# Editing a nanobody against an EthD domain-containing protein

The target is an EthD domain-containing protein from Paracoccaceae.

Target sequence: MSAQVSGPALTLVFLEDAMVLTRRTFADWRAVQEHFPRYKASLAPDVPAHLVEYLSFDYPDMPEATGHDWSEVVAAFVASGAEEMPLARDGAWVCRC

Starting nanobody, numbered sequentially along the chain: QVQLQESGGGLVQPGGSLRLSCAASGSTSSISIMGWYRQAPGKQRELVAAIFRSGNTLYADSVKGRFTISRDNAKNTVYLQMNSLKPEDTAVYYCTALASDVKKRYWGQGTQVTVSS

The predicted pose of the binder on its target:
Amino acid sequence: MSAQVSGPALTLVFLEDAMVLTRRTFADWRAVQEHFPRYKASLAPDVPAHLVEYLSFDYPDMPEATGHDWSEVVAAFVASGAEEMPLARDGAWVCRC
Amino acid sequence: QVQLQESGGGLVQPGGSLRLSCAASGSTSSISIMGWYRQAPGKQRELVAAIFRSGNTLYADSVKGRFTISRDNAKNTVYLQMNSLKPEDTAVYYCTALASDVKKRYWGQGTQVTVSS
């Protein structure tokens, strides 16, 4: 019911050849740029629910291509405890539940 | 179909402010997200800020804390308040709207923002 935050803040990062979701914290966007080779841009850190909403609207082709919903993919990442998860690489979706 | 009209761009000195507006007209009842992308010469278009029907907002990391997106639902208009502008904010800013029921994305023609001393 609540759109209230659930789970840790995550950073969605766009690289020249990939998209990556990370739970690593950074002081600012320049720290993100220094950490990721071939950095293009990143979103300000936000909670899983907000990122799912954004991903669902801007990347509706991932669920169609993979058979997974964005909510499932992001929830699996949060539950995994992994520091980061690639979402896309070299023009292909690589994210999984 | 939806038409988007941007306004408010211009030339401003570093540290200055601008307020962009984007008015949506036409079949606007299905719009689920409105937002701003920008494109600097030689670069790919990038997300700046978005606002959802829910009221949730998202920002590019490079503008968070300096830019604020807001919406006037009665006027179907979205605003981008840009403060503490820097030369790297120089770009053409495009309004965008997503009509989720037909899965169509609409774009404005763009407004130039130039930050230069």

All structures and outcomes here were computed, so each verdict reflects a predicted interface and not a laboratory measurement.

## Round 1

Tyr59→Arg in CDR2 and Ser100→Gly in CDR3 were together predicted to weaken binding, so the starting design remained the incumbent. Tyr59 had shared a backbone hydrogen bond with target Ala44, while Ser100 only grazed target Phe57. The variant could not be placed reliably on the target, leaving the cause unclear.

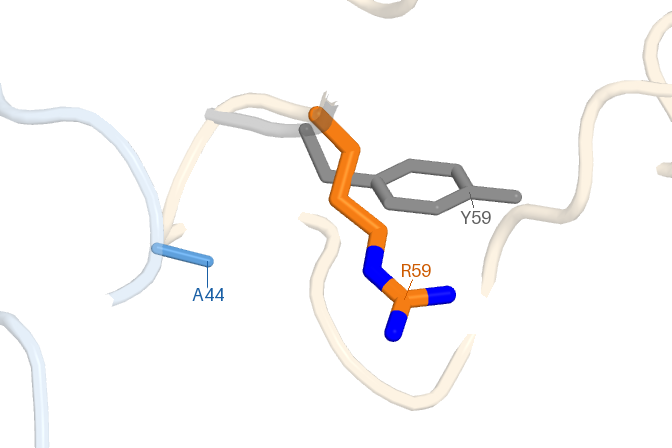
Tyr59→Arg near target Ala44, with the old side chain gray, the new one orange and target residues blue. Here and below, any dashes link polar atoms that lie close in one sampled model; the discussion ignores those that don't recur across predictions.

## Round 2

Ile33→Arg in CDR1, with Val102→Leu and Arg105→Lys in CDR3, was favored by the calculation and became the incumbent. Ile33 had rested against target Phe57, whereas Arg33 formed a salt bridge with target Asp58. Lys105 preserved its predecessor's bridge to that same aspartate, and neither residue at 102 made lasting contact. The added charge pairing plausibly helped, though this round could not separate the edits.

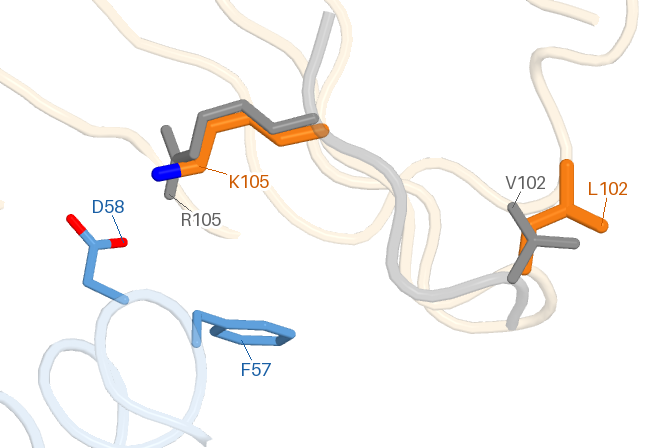
Arg105→Lys and Val102→Leu, shown with target Phe57 and Asp58.

## Round 3

Phe52→Tyr and Ser54→Glu, both in CDR2, were strongly disfavored and dropped. Phe52 had lain against target Glu53, Tyr54 and Phe57, and Ser54 had brushed Glu53. No dependable pose emerged, but a glutamate beside the target's Glu53 could have caused charge repulsion.

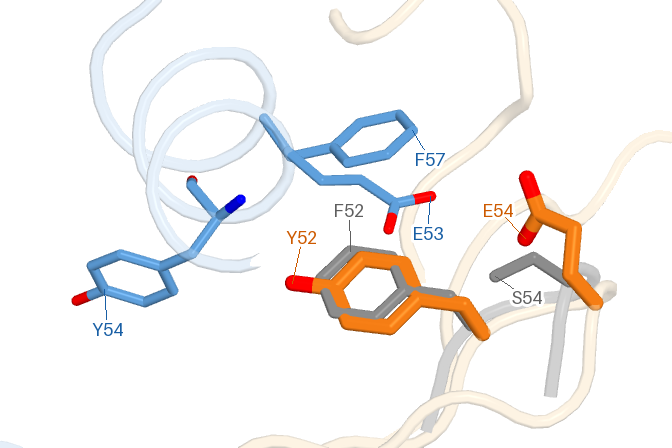
Phe52→Tyr and Ser54→Glu laid onto the incumbent's pose, with target Glu53, Tyr54 and Phe57.

## Round 4

With Lys105→Arg, the nanobody was predicted to bind much more weakly, and lysine stayed. Lys105 had paired with target Asp58, but the variant's placement was uncertain. Arginine had made this salt bridge in the starting design, so context evidently mattered. Perhaps its bulkier tip fitted poorly once Arg33 shared the aspartate.

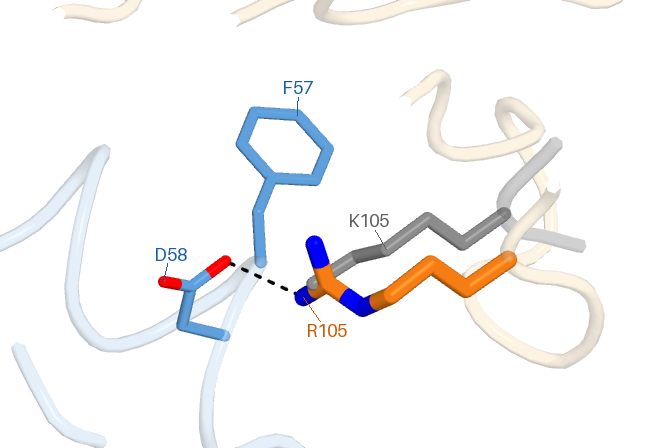
Lys105→Arg beside target Phe57 and Asp58.

## Round 5

The CDR3 edits Leu98→Gly and Lys103→Arg were predicted to tighten binding, and both were carried forward. Gly98 gave up the leucine's contact with target Phe57. Where Lys103 had found no steady partner, Arg103 leaned on target Pro60 and formed a salt bridge with target Glu64. Binder Lys105 also gained a hydrogen bond to the backbone of target Asp58. Arginine's reach may explain the gain, although glycine could have helped the loop rearrange.

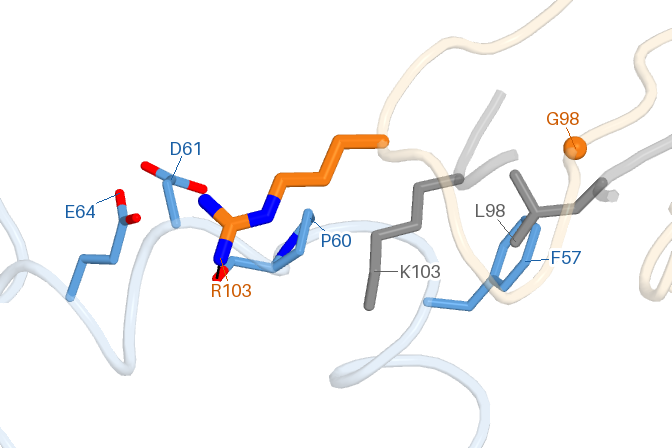
Lys103→Arg and Leu98→Gly with target Phe57, Pro60, Asp61 and Glu64.

## Round 6

Asn56→Tyr in CDR2 was heavily disfavored, leaving the incumbent in place. Asn56 had sat against target His50 and hydrogen-bonded to both His50 and Glu53. The variant had no trustworthy pose. A compact amide can donate and accept hydrogen bonds at close range, an arrangement that a large ring probably could not reproduce.

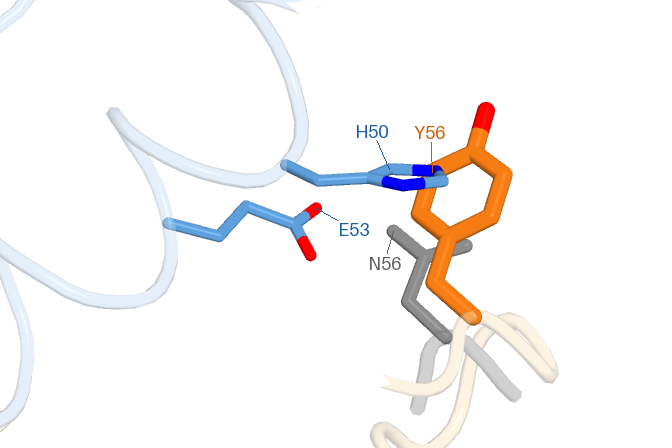
Asn56→Tyr near target His50 and Glu53.

## Round 7

Arg33→Leu was predicted to bind more weakly and was discarded. The incumbent's arginine both touched target Phe57 and paired with target Asp58, while leucine kept only the Phe57 contact. This single edit suggested that the positive charge contributed something that hydrophobic contact alone could not.

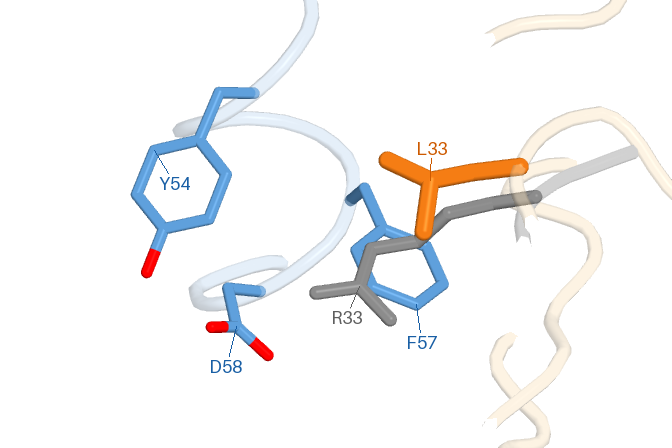
Arg33→Leu with target Tyr54, Phe57 and Asp58.

## Round 8

Ser100→Tyr left the prediction essentially unchanged, so serine was retained. Ser100 had only skimmed target Phe57, and tyrosine found no consistent partner. Offering an aromatic ring near another did not, in this case, produce stacking.

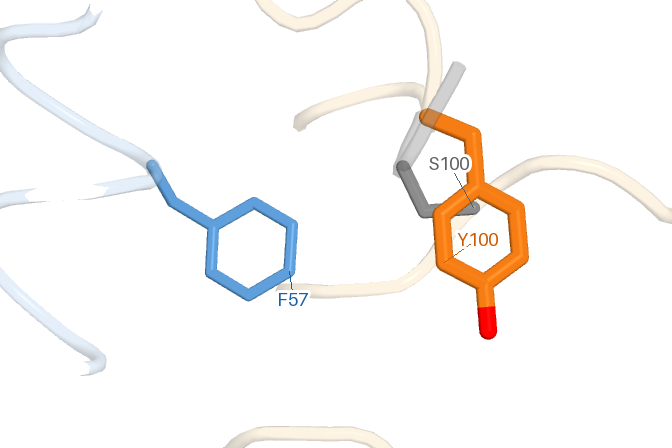
Ser100→Tyr near target Phe57.

## Round 9

The calculation favored Leu58→Ile in CDR2, which gave a new incumbent. Leucine had contacted target Tyr54, and isoleucine extended that contact to target Leu43 and His50. The two side chains are isomers, so branching closer to the backbone probably suited the shape of this largely hydrophobic patch. The gain came despite binder Lys105 losing its hydrogen bond to the backbone of target Asp58.

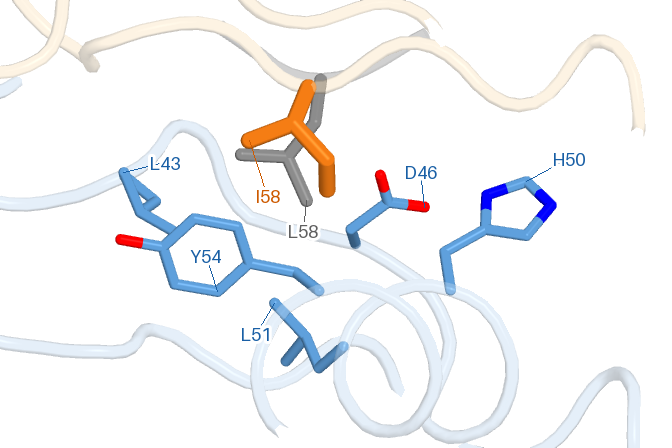
Leu58→Ile among target Leu43, Asp46, His50, Leu51 and Tyr54.

## Round 10

Ser54→Asp with Ser100→Ile was predicted to weaken binding, and neither was kept. The incumbent's Ser54 hydrogen-bonded to target Glu53, a link that aspartate lost. Ser100 by now sat against target Phe57, which isoleucine only grazed. Binder Asn56 also lost its bond to the backbone of target His50, and binder Arg103 left target Pro60. As in round 3, an acid near Glu53 was a plausible culprit, but it was not tested alone.

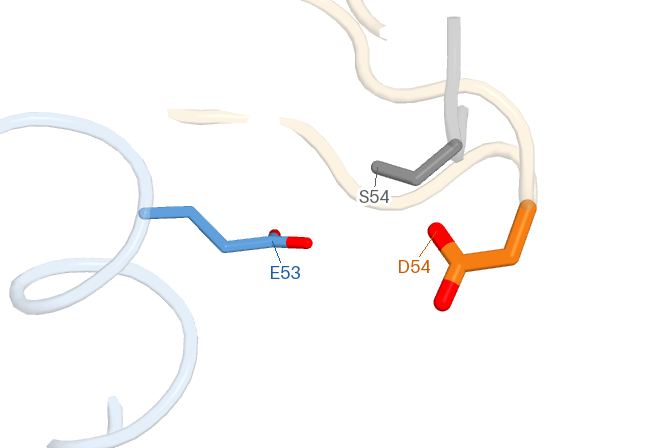
Ser54→Asp beside target Glu53.

## Round 11

Phe52→Ile brought a large drop in predicted binding and was rejected. The phenyl ring had spanned target Glu53, Tyr54 and Phe57, whereas isoleucine reached only Glu53. Binder Asn56 lost its bond to the backbone of target His50, and binder Ser100 came away from Phe57. This stretch of helix seemed to need a broad, flat side chain.

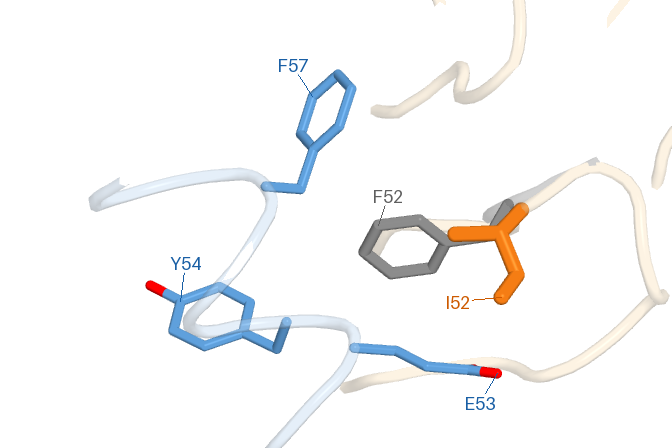
Phe52→Ile with target Glu53, Tyr54 and Phe57.

## Round 12

Arg33→Phe, Phe52→Leu and Ser100→Gly were together predicted to bind far more weakly, and the incumbent stood. Phe33 still touched target Phe57 but could not pair with target Asp58. Leu52 kept target Glu53 and Phe57 while losing Tyr54, and Gly100 lost contact with Phe57. Hydrogen bonds from binder Asn56 to the target His50 backbone and from binder Asp61 to target Ser42 also disappeared. The result echoed rounds 7 and 11 without singling out an edit.

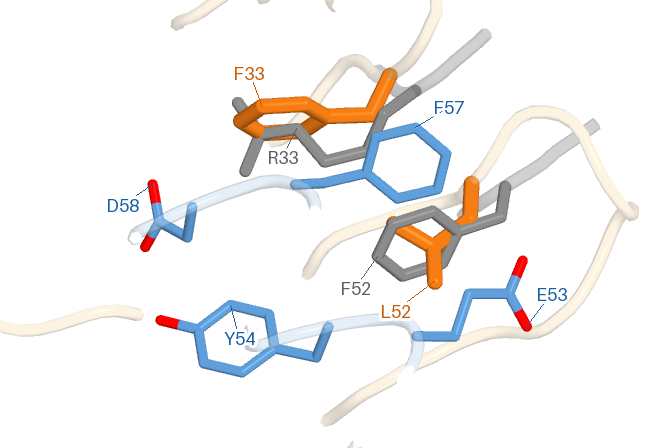
Phe52→Leu and Arg33→Phe with target Glu53, Tyr54, Phe57 and Asp58.

## Round 13

The calculation strongly disfavored Ile58→Asp, so isoleucine remained. It had nestled among target Leu43, His50 and Tyr54, and the variant could not be positioned with confidence. Burying a carboxylate there would probably be costly, especially with target Asp46 nearby.

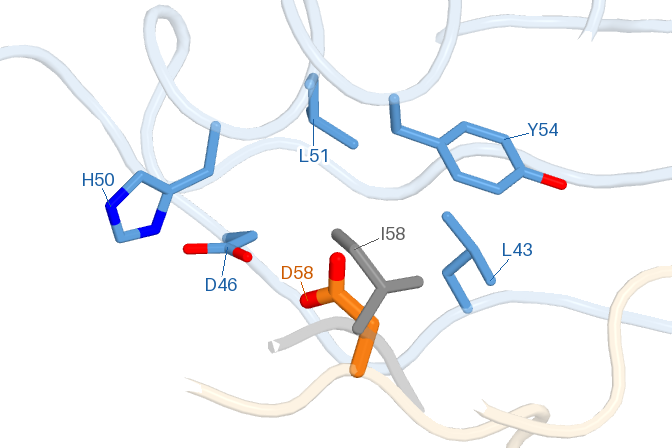
Ile58→Asp among target Leu43, Asp46, His50, Leu51 and Tyr54.

## Round 14

Phe52→Tyr made no appreciable difference to predicted binding and was not adopted. Tyrosine kept the contacts with target Glu53 and Phe57 but lost Tyr54, and binder Asn56 lost its bond to the target His50 backbone. Those losses were evidently tolerable with an aromatic ring still present. This also pointed to Ser54→Glu as the likelier problem in round 3, although the incumbent had since changed.

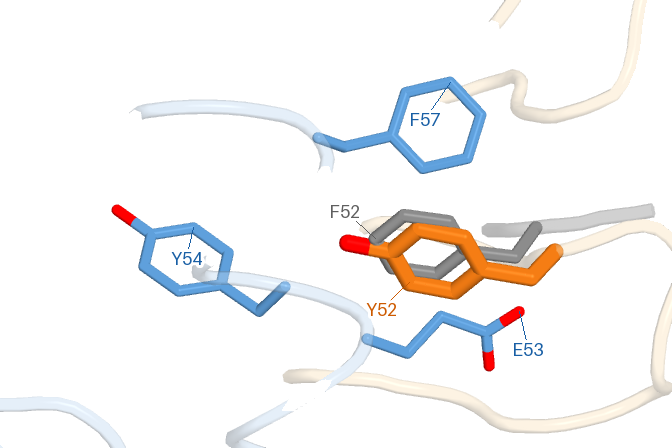
Phe52→Tyr with target Glu53, Tyr54 and Phe57.

## Round 15

Combining Arg33→Ser, Asn56→Phe and Ile58→Met sharply weakened predicted binding, and all were dropped. Ser33 touched target Phe57 but lacked the salt bridge to target Asp58. Phe56 stayed against target His50 without the hydrogen bonds to His50 and Glu53. Met58 retained target Leu43 and Tyr54 but not His50. Binder Asp61 also lost a hydrogen bond and close packing with target Ser42, and binder Ser100 left Phe57. The lost polar links may have mattered most, but no edit was isolated.

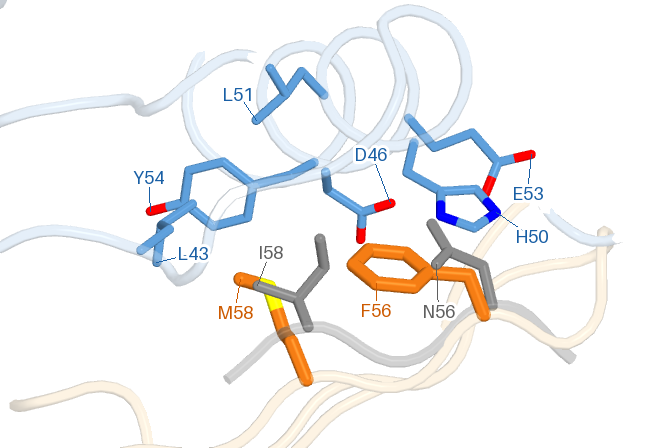
Ile58→Met and Asn56→Phe with target Leu43, Asp46, His50, Leu51, Glu53 and Tyr54.

## Round 16

Ser32→Asn in CDR1 was predicted to bind about as well as the incumbent, which was kept. Asparagine settled against target Phe57, where serine had made only glancing contact. Why the closer fit brought no benefit was not apparent from the contacts.

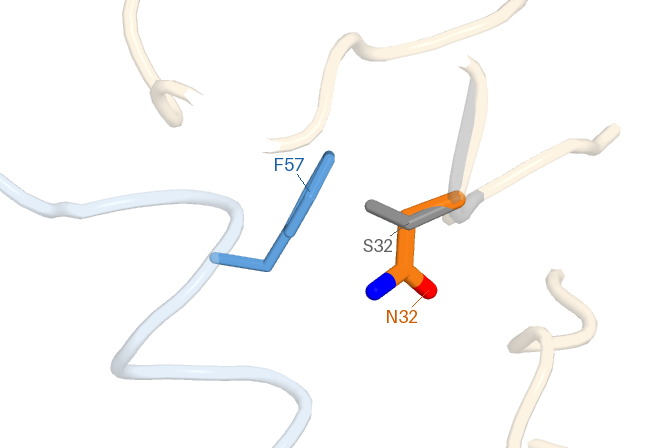
Ser32→Asn near target Phe57.

## Round 17

Asn56→Leu, Ile58→Arg and Tyr59→Phe, all in CDR2, were strongly disfavored and set aside. In the incumbent, Asn56 bonded to target His50 and Glu53, Ile58 met target Leu43, His50 and Tyr54, and Tyr59 made its backbone bond to target Ala44. The variant yielded no reliable pose. Removing a polar amide while putting charge into a hydrophobic patch probably hurt, and phenylalanine could in principle have kept the backbone bond.

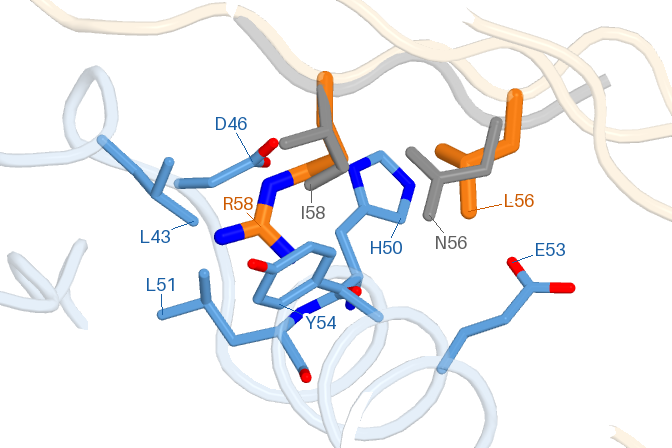
Ile58→Arg and Asn56→Leu laid onto the incumbent's pose, with target Leu43, Asp46, His50, Leu51, Glu53 and Tyr54.

## The final design

The best design was the incumbent from round 9, carrying Ile33→Arg, Leu58→Ile, Leu98→Gly, Val102→Leu, Lys103→Arg and Arg105→Lys. It was predicted to bind far more tightly than the start, with a confidently modelled interface.

Final sequence: QVQLQESGGGLVQPGGSLRLSCAASGSTSSISRMGWYRQAPGKQRELVAAIFRSGNTIYADSVKGRFTISRDNAKNTVYLQMNSLKPEDTAVYYCTAGASDLRKKYWGQGTQVTVSS

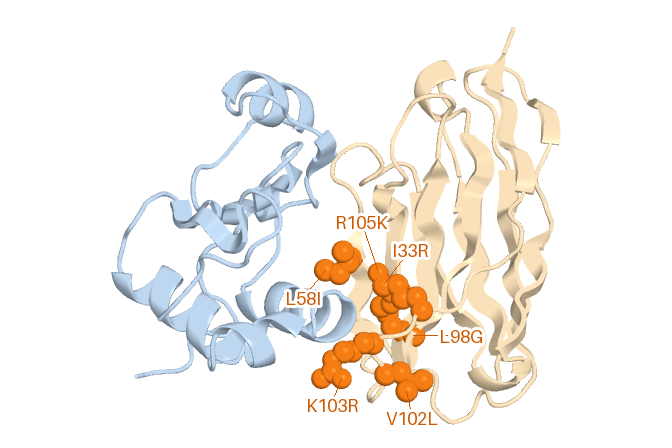
The whole final complex, with the target pale blue, the binder pale orange and side chains that differ from the start as orange spheres.

## What this target wants

The predictions favored positive charge facing the target's Asp58 and Glu64. Binder Arg33 and Lys105 shared the aspartate, and Arg103 reached the glutamate. Along the target helix, the calculation preferred an aromatic ring at binder position 52 against Glu53 and Phe57, and isoleucine at 58 against Leu43, His50 and Tyr54. Small, neutral hydrogen-bonding residues, binder Ser54 and Asn56, suited target Glu53 and His50.

The framework supplied further contacts that no edit tested. Binder Tyr37 and Gln44 hydrogen-bonded to target Asp58 and Lys40 respectively, binder Leu47 met target Tyr54, and binder Glu88 paired with target Arg30. Binder Asp61, along with Tyr59 of CDR2, made backbone bonds to the target segment from Ser42 to Ala44.

In the binder, the calculation disfavored leucine at 33, isoleucine at 52, tyrosine at 56, aspartate at 58, and arginine at 105 once Arg33 was present. Acids at 54 also looked unfavorable, though they appeared only alongside other edits. Larger side chains at 32 and 100 offered no predicted gain.